Changing a nanobody against a Tumebacillus protein

The target is the peptidase C-terminal archaeal/bacterial domain-containing protein from Tumebacillus: MKKFATLFSALALTVMLVPTASSASVSTEDIKMESEPNDTMSSATRIDSVSQRMGTISTADDVDWYFLTIGSLQTSPTATFTLSNIPSGKDYDLMVYDQNNKLVGISTNAGNTDETVKFPIVPGATYYAKVYSYSGYSASSYYLLSLNYN

The starting nanobody, numbered sequentially along its chain: QVQLVESGGGSVQAGGSLRLSCAASGQTGRLDAMGWFRQAPGKEREGVAALWKFLGSTYYADSVKGRFTVSLDNAKNTVYLQMNSLKPEDTALYYCAAAIDGSVDWSKPSNIKYWGQGTQVTVSA

Structure prediction before any mutation:
Amino acid sequence: MKKFATLFSALALTVMLVPTASSASVSTEDIKMESEPNDTMSSATRIDSVSQRMGTISTADDVDWYFLTIGSLQTSPTATFTLSNIPSGKDYDLMVYDQNNKLVGISTNAGNTDETVKFPIVPGATYYAKVYSYSGYSASSYYLLSLNYN
Amino acid sequence: QVQLVESGGGSVQAGGSLRLSCAASGQTGRLDAMGWFRQAPGKEREGVAALWKFLGSTYYADSVKGRFTVSLDNAKNTVYLQMNSLKPEDTALYYCAAAIDGSVDWSKPSNIKYWGQGTQVTVSA
């Protein structure tokens, strides 16, 4: 009797149930691609409407700019950019500037170690993040840039 | 680290032109502004011209406006200074300079992160 867990067919049941039970909702993706070209501050990709952006450093000279405008009702005193999923063998760095082009944070960890910049914010102000290569590039492997309020 | 190497200095007669070049090497992705200072004998180092790579704005000292033009070749990480209508008063050691903070005041040498070794420009009357 033990043989079959046969009910092995039970396995097929799980397949049928899964499709019908699966949420049909397509959640709004919290992860969006960078908008190229974004090689200047004026062409920066907006990040304050999502939680993450995926991007590539496709050539040695490729620089990816992102911007964040702080909501007027924001009560957090700081925000954090995290650059993660840096491709193996590559070294990308992260710099953050305020709307007056003042450098407010830099992270230059070695290798593909994540980069983190925490910086003070003001409601209504705009901030910019720059992702660039210290070493290496890839047109096909993505990094992730994440934004959190603290 | 970033290294800055100037070239193109020399001697010309008043009214002449020169083009200076400065090649940046090393960790150049961190640079936000590049440009030029100069120092004449017995004088303090003064800002001449600068360009902000990603904002696109420029700075020129009043004494050089209309005569000097700063430009950048991003692919070569090279900043240029085209100097036209040169005057004896332009005689100086010209330094390439670069900053990582875009709020830097180029009229003064403070907060400049990287310096070249300088190239001499001599303008004879």

All structures, and every judgment that binding rises, falls or holds, are computed rather than measured.

Is the R30→G mutant predicted to gain or lose affinity compared with the starting design?

Prediction: It gains affinity. In CDR1, R30 rests against target M95, whereas G30 hydrogen-bonds through its backbone to target K130, replacing a bond from binder G29. The pose shifts: binder T28 pairs backbones with target A60, while binder I100 leaves target Y97 and L103. Glycine probably lets the loop settle closer. This mutant becomes the incumbent, the design on which further changes are made.

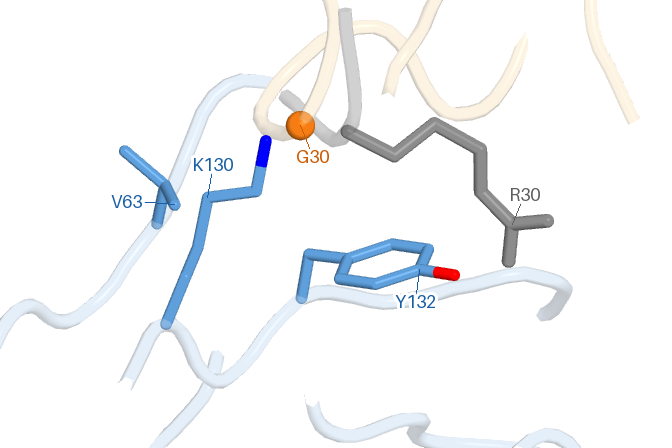
R30→G near target V63, K130 and Y132, with the old binder laid onto the new pose (old side chain gray, new orange, target residues blue). These views use one predicted model apiece and draw its polar contacts as dashes; a bond that most other predictions lack is treated as absent in the text.

Relative to the incumbent, is Q27→E + G29→Y + L55→H modelled as a tighter or a looser binder?

Prediction: Far looser. In the incumbent, Q27 lies along target A60 and S133 to G136, G29 pairs backbones with target A60, and L55 in CDR2 touches target M41 and N101. The mutant cannot be placed reliably, and no single change can be blamed.

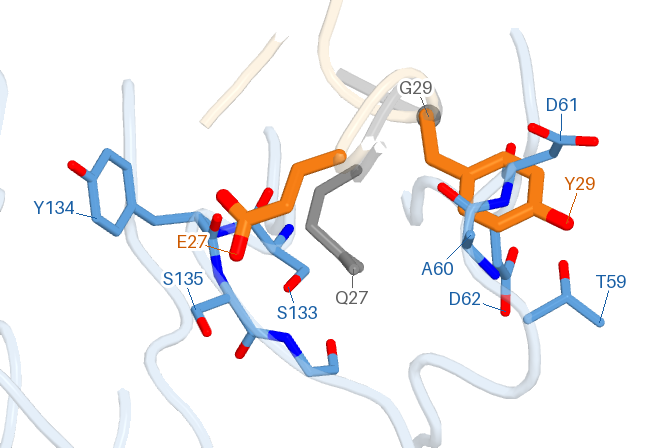
Q27→E + G29→Y laid onto the earlier pose, near target T59 to D62 and S133 to G136.

Is Q27→V + L55→H + D101→I predicted to improve recognition of the target?

Prediction: No, recognition worsens sharply. Valine and isoleucine cannot make the side-chain hydrogen bonds that Q27 offers target S133 and that D101, in CDR3, offers target Y97. That may matter, but L55 changes too, and there is no dependable pose to inspect.

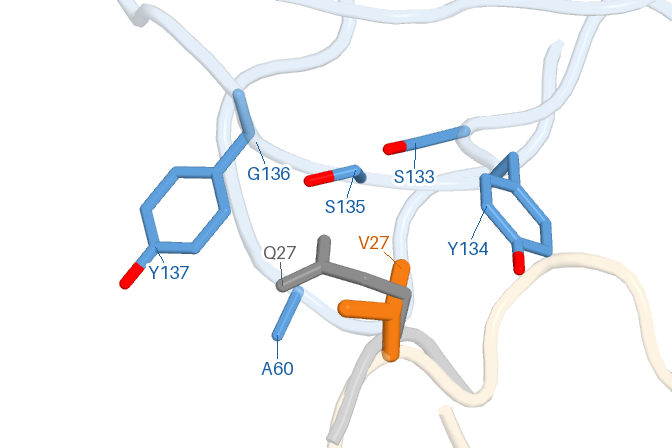
Q27→V with target A60 and S133 to Y137.

Is S57→N + K113→D + Y114→F expected to increase affinity?

Prediction: Yes, an increase is expected. Binder position 57 in CDR2 and positions 113 and 114 in CDR3 make no lasting target contact before or after, and binder Q1 loses touch with target Y134. The contacts do not explain the gain. All three changes join G30 in the new incumbent.

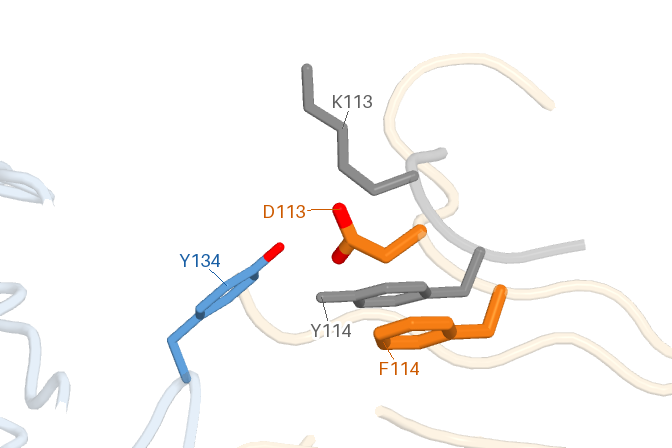
K113→D + Y114→F with target Y134.

If I order G29→V + G102→S + S103→M, should I expect better or worse binding than the incumbent's?

Prediction: Much worse. The incumbent's G29 bonds through its backbone to target A60, and G102 in CDR3 does so to target Y97 and N101, while its S103 only grazes the surface. Larger side chains may crowd these close approaches, though the mutant's placement is too uncertain to tell.

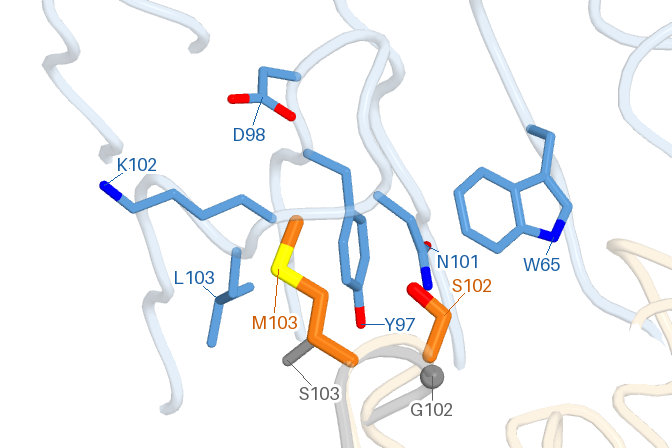
G102→S + S103→M laid onto the earlier pose, near target W65, Y97, N101 and L103.

After G26→N, is the nanobody predicted to bind more or less avidly?

Prediction: Far less avidly, it seems. G26 in CDR1 merely brushes target A60, and N26 holds no stable contact. Over in CDR2, however, F54 loses target M41 and Y128 and meets target V63 instead. The glycine may allow a loop shape that helps seat the whole binder.

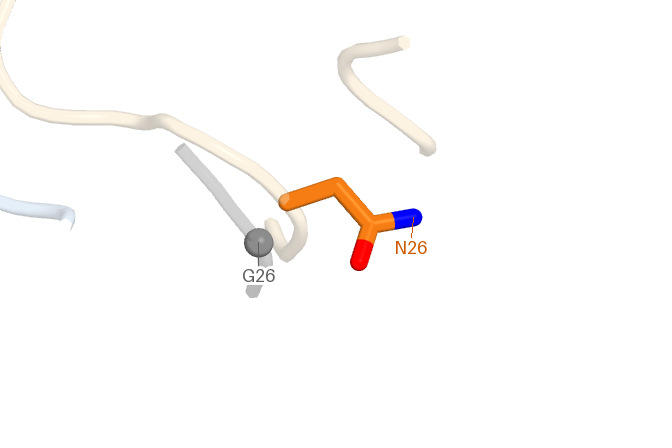
G26→N, with no target residue close enough to draw.

Is the G30→S mutant predicted to gain or lose affinity compared with the incumbent?

Prediction: It loses a great deal. S30 keeps the backbone bond to target K130 and adds contact with target Y132, but binder Q27 loses its hydrogen bonds to target A60 and G136. Even a small side chain here appears to disturb the rest of CDR1.

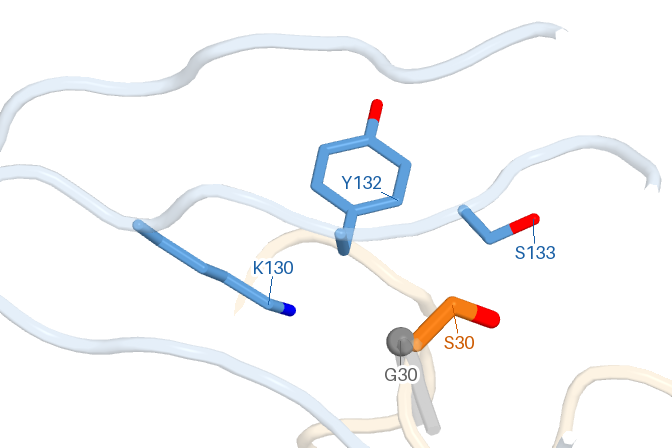
G30→S with target K130, Y132 and S133.

Relative to the incumbent, is G29→P modelled as a tighter or a looser binder?

Prediction: Much looser. P29 leans on target Y134, and both binder positions 28 and 29 lose their backbone pairing with target A60, although T28 finds another hydrogen bond to it. Proline has a constrained backbone and no amide hydrogen, so it probably cannot reproduce glycine's fit.

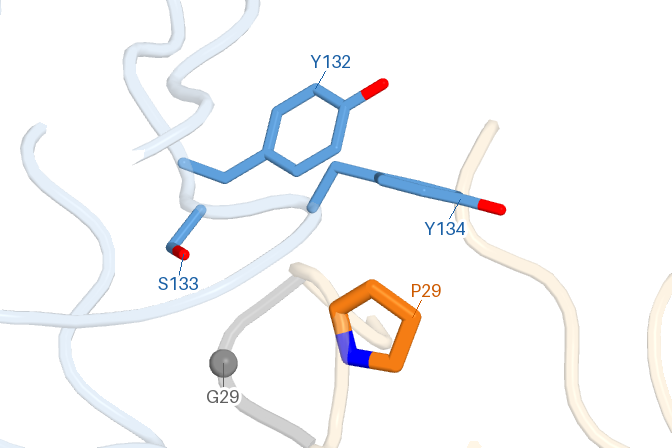
G29→P near target Y132, S133 and Y134, with the old binder laid onto the new pose.

Is G30→R predicted to improve recognition of the target?

Prediction: No, recognition worsens greatly. Restoring the starting arginine in place of G30, whose backbone bonds to target K130, leaves no trustworthy pose. Together with the serine result, this suggests that the position needs glycine's smallness or flexibility.

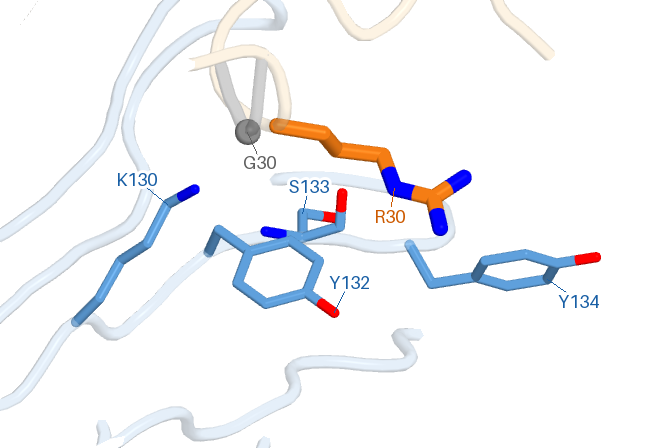
G30→R laid onto the earlier pose, near target K130 and Y132 to Y134.

Is G29→N + G30→Q + F54→I expected to increase affinity?

Prediction: No, a large decrease is expected. The changes replace both glycines that bond to target A60 and K130, and remove the ring lying against target T40, M41, W65 and Y128. The model settles on no convincing complex, and the three effects cannot be separated.

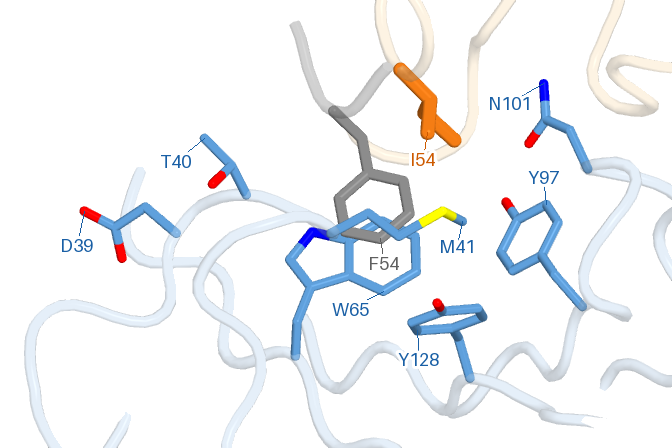
F54→I with target residues including T40, M41, W65 and Y128.

If I order T28→I + F54→W + I100→F, should I expect better or worse binding than the incumbent's?

Prediction: Far worse. The pose shifts, and I28 lacks T28's backbone bond to target A60. W54 keeps target W65 but trades T40, M41 and Y128 for V63 and K130. In CDR3, F100 keeps target M95, loses Y132, and moves its backbone bond from target K130 to Y97. Added bulk may unseat the binder, but no one change is isolated.

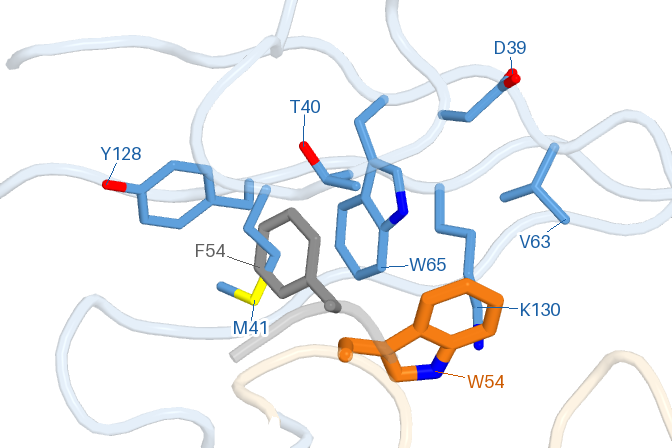
F54→W with target residues including M41, V63, W65 and K130.

After G102→A, is the nanobody predicted to bind more or less avidly?

Prediction: Apparently neither; binding looks unchanged. A102 retains the backbone bonds to target Y97 and N101 and adds packing against target W65 and Y97. A methyl group seems to fit beside these rings without clear benefit, and the incumbent keeps G102.

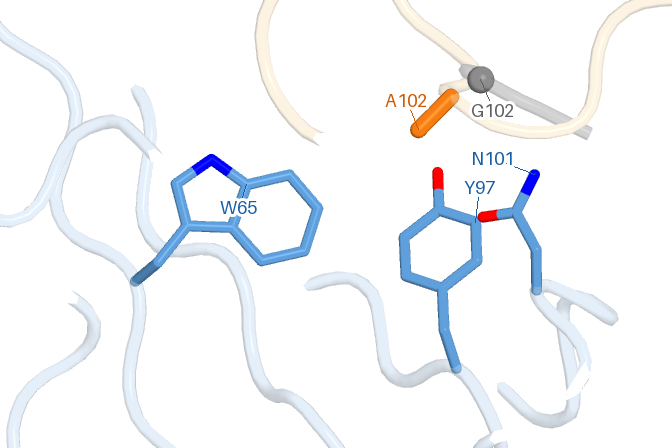
G102→A with target W65, Y97 and N101.

Is the Q27→Y mutant predicted to gain or lose affinity compared with the incumbent?

Prediction: It loses affinity. Q27 hydrogen-bonds to the target backbone at both A60 and G136. Y27 spreads over target A60 and Y134 to G136 but keeps only the G136 bond. Ring packing apparently does not make up for glutamine's bridge between the two target loops.

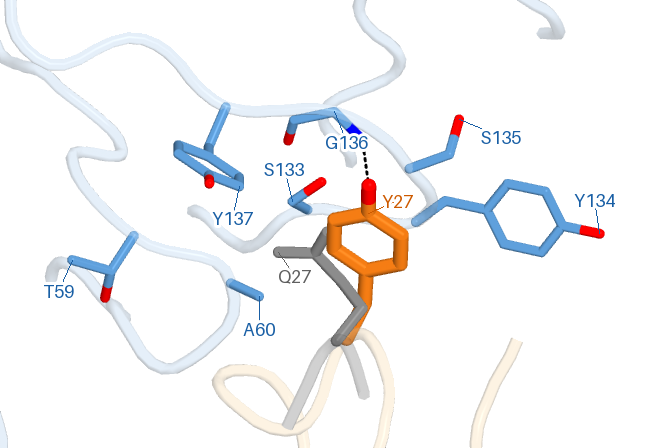
Q27→Y with target T59, A60 and S133 to Y137.

Relative to the incumbent, is F54→M modelled as a tighter or a looser binder?

Prediction: Far looser. M54 touches only target T40, giving up W65, Y128 and M41, including the backbone bond to M41. Binder Q27 also loses its bridging bonds. A flexible chain, though hydrophobic, probably fills this aromatic patch less well than a flat ring.

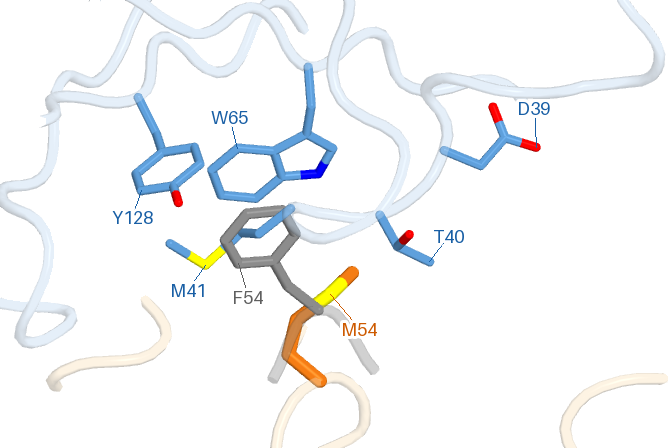
F54→M with target D39, T40, M41, W65 and Y128.

Is Q27→S + F54→Y + I100→R predicted to improve recognition of the target?

Prediction: No, recognition is much poorer. The shorter S27 bonds to the target backbone at Y134 instead of A60 and G136. Y54 exchanges target M41 and Y128 for D39 and V63. R100 keeps the bond to target K130 but leaves the hydrophobic target M95. Any of these could contribute.

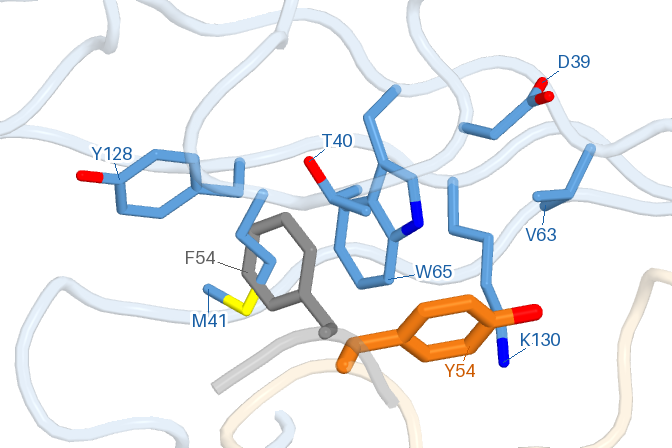
F54→Y with target residues including D39, M41, V63, W65 and Y128.

Is G29→F expected to increase affinity?

Prediction: No, a steep decrease is expected. G29 pairs backbones with target A60, whereas the F29 mutant finds no reliable placement. As with proline, the likely reason is that this close approach depends on glycine's size and backbone freedom.

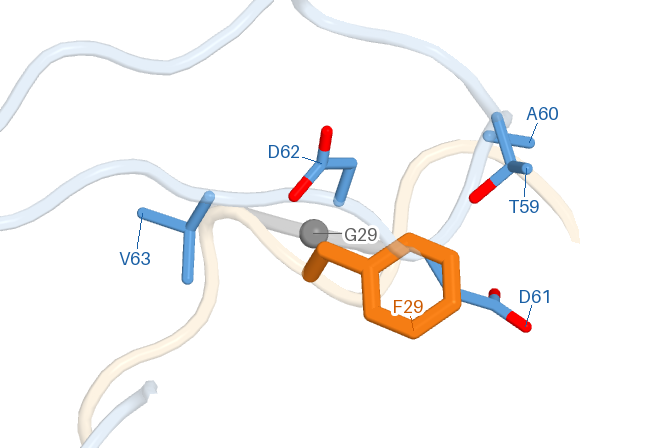
G29→F laid onto the earlier pose, near target T59 to V63.

The best design carries R30→G + S57→N + K113→D + Y114→F and is predicted to bind far better than the start, with a confidently modelled interface: QVQLVESGGGSVQAGGSLRLSCAASGQTGGLDAMGWFRQAPGKEREGVAALWKFLGNTYYADSVKGRFTVSLDNAKNTVYLQMNSLKPEDTALYYCAAAIDGSVDWSKPSNIDFWGQGTQVTVSA

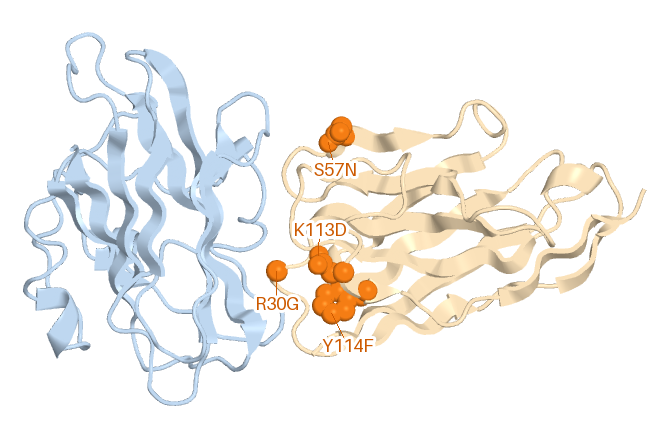
The whole final complex, with the target pale blue, the binder pale orange and the side chains that differ from the start as orange spheres.

Against this target, the predictions favor a CDR1 that binds largely through its backbone, with T28 and G29 bonded to target A60 and G30 to target K130. They favor glycine at binder positions 26, 29 and 30, and glutamine at 27 to bridge target A60 and G136.

In CDR2, they favor phenylalanine at 54 against target T40, M41, W65 and Y128, with binder L55 alongside on target M41 and N101. In CDR3, hydrophobic I100 meets target M95 and Y132, polar D101 bonds to target Y97, and either glycine or alanine suits position 102. Framework N77 adds a hydrogen bond to target D61. Preferences at binder positions 28, 55, 100 and 101 are less certain because they change only in combination, and the gain from N57, D113 and F114 belongs to the group.

The predictions argue against giving the CDR1 glycines side chains, replacing F54, or trading hydrogen bonds to the target's backbone for extra packing.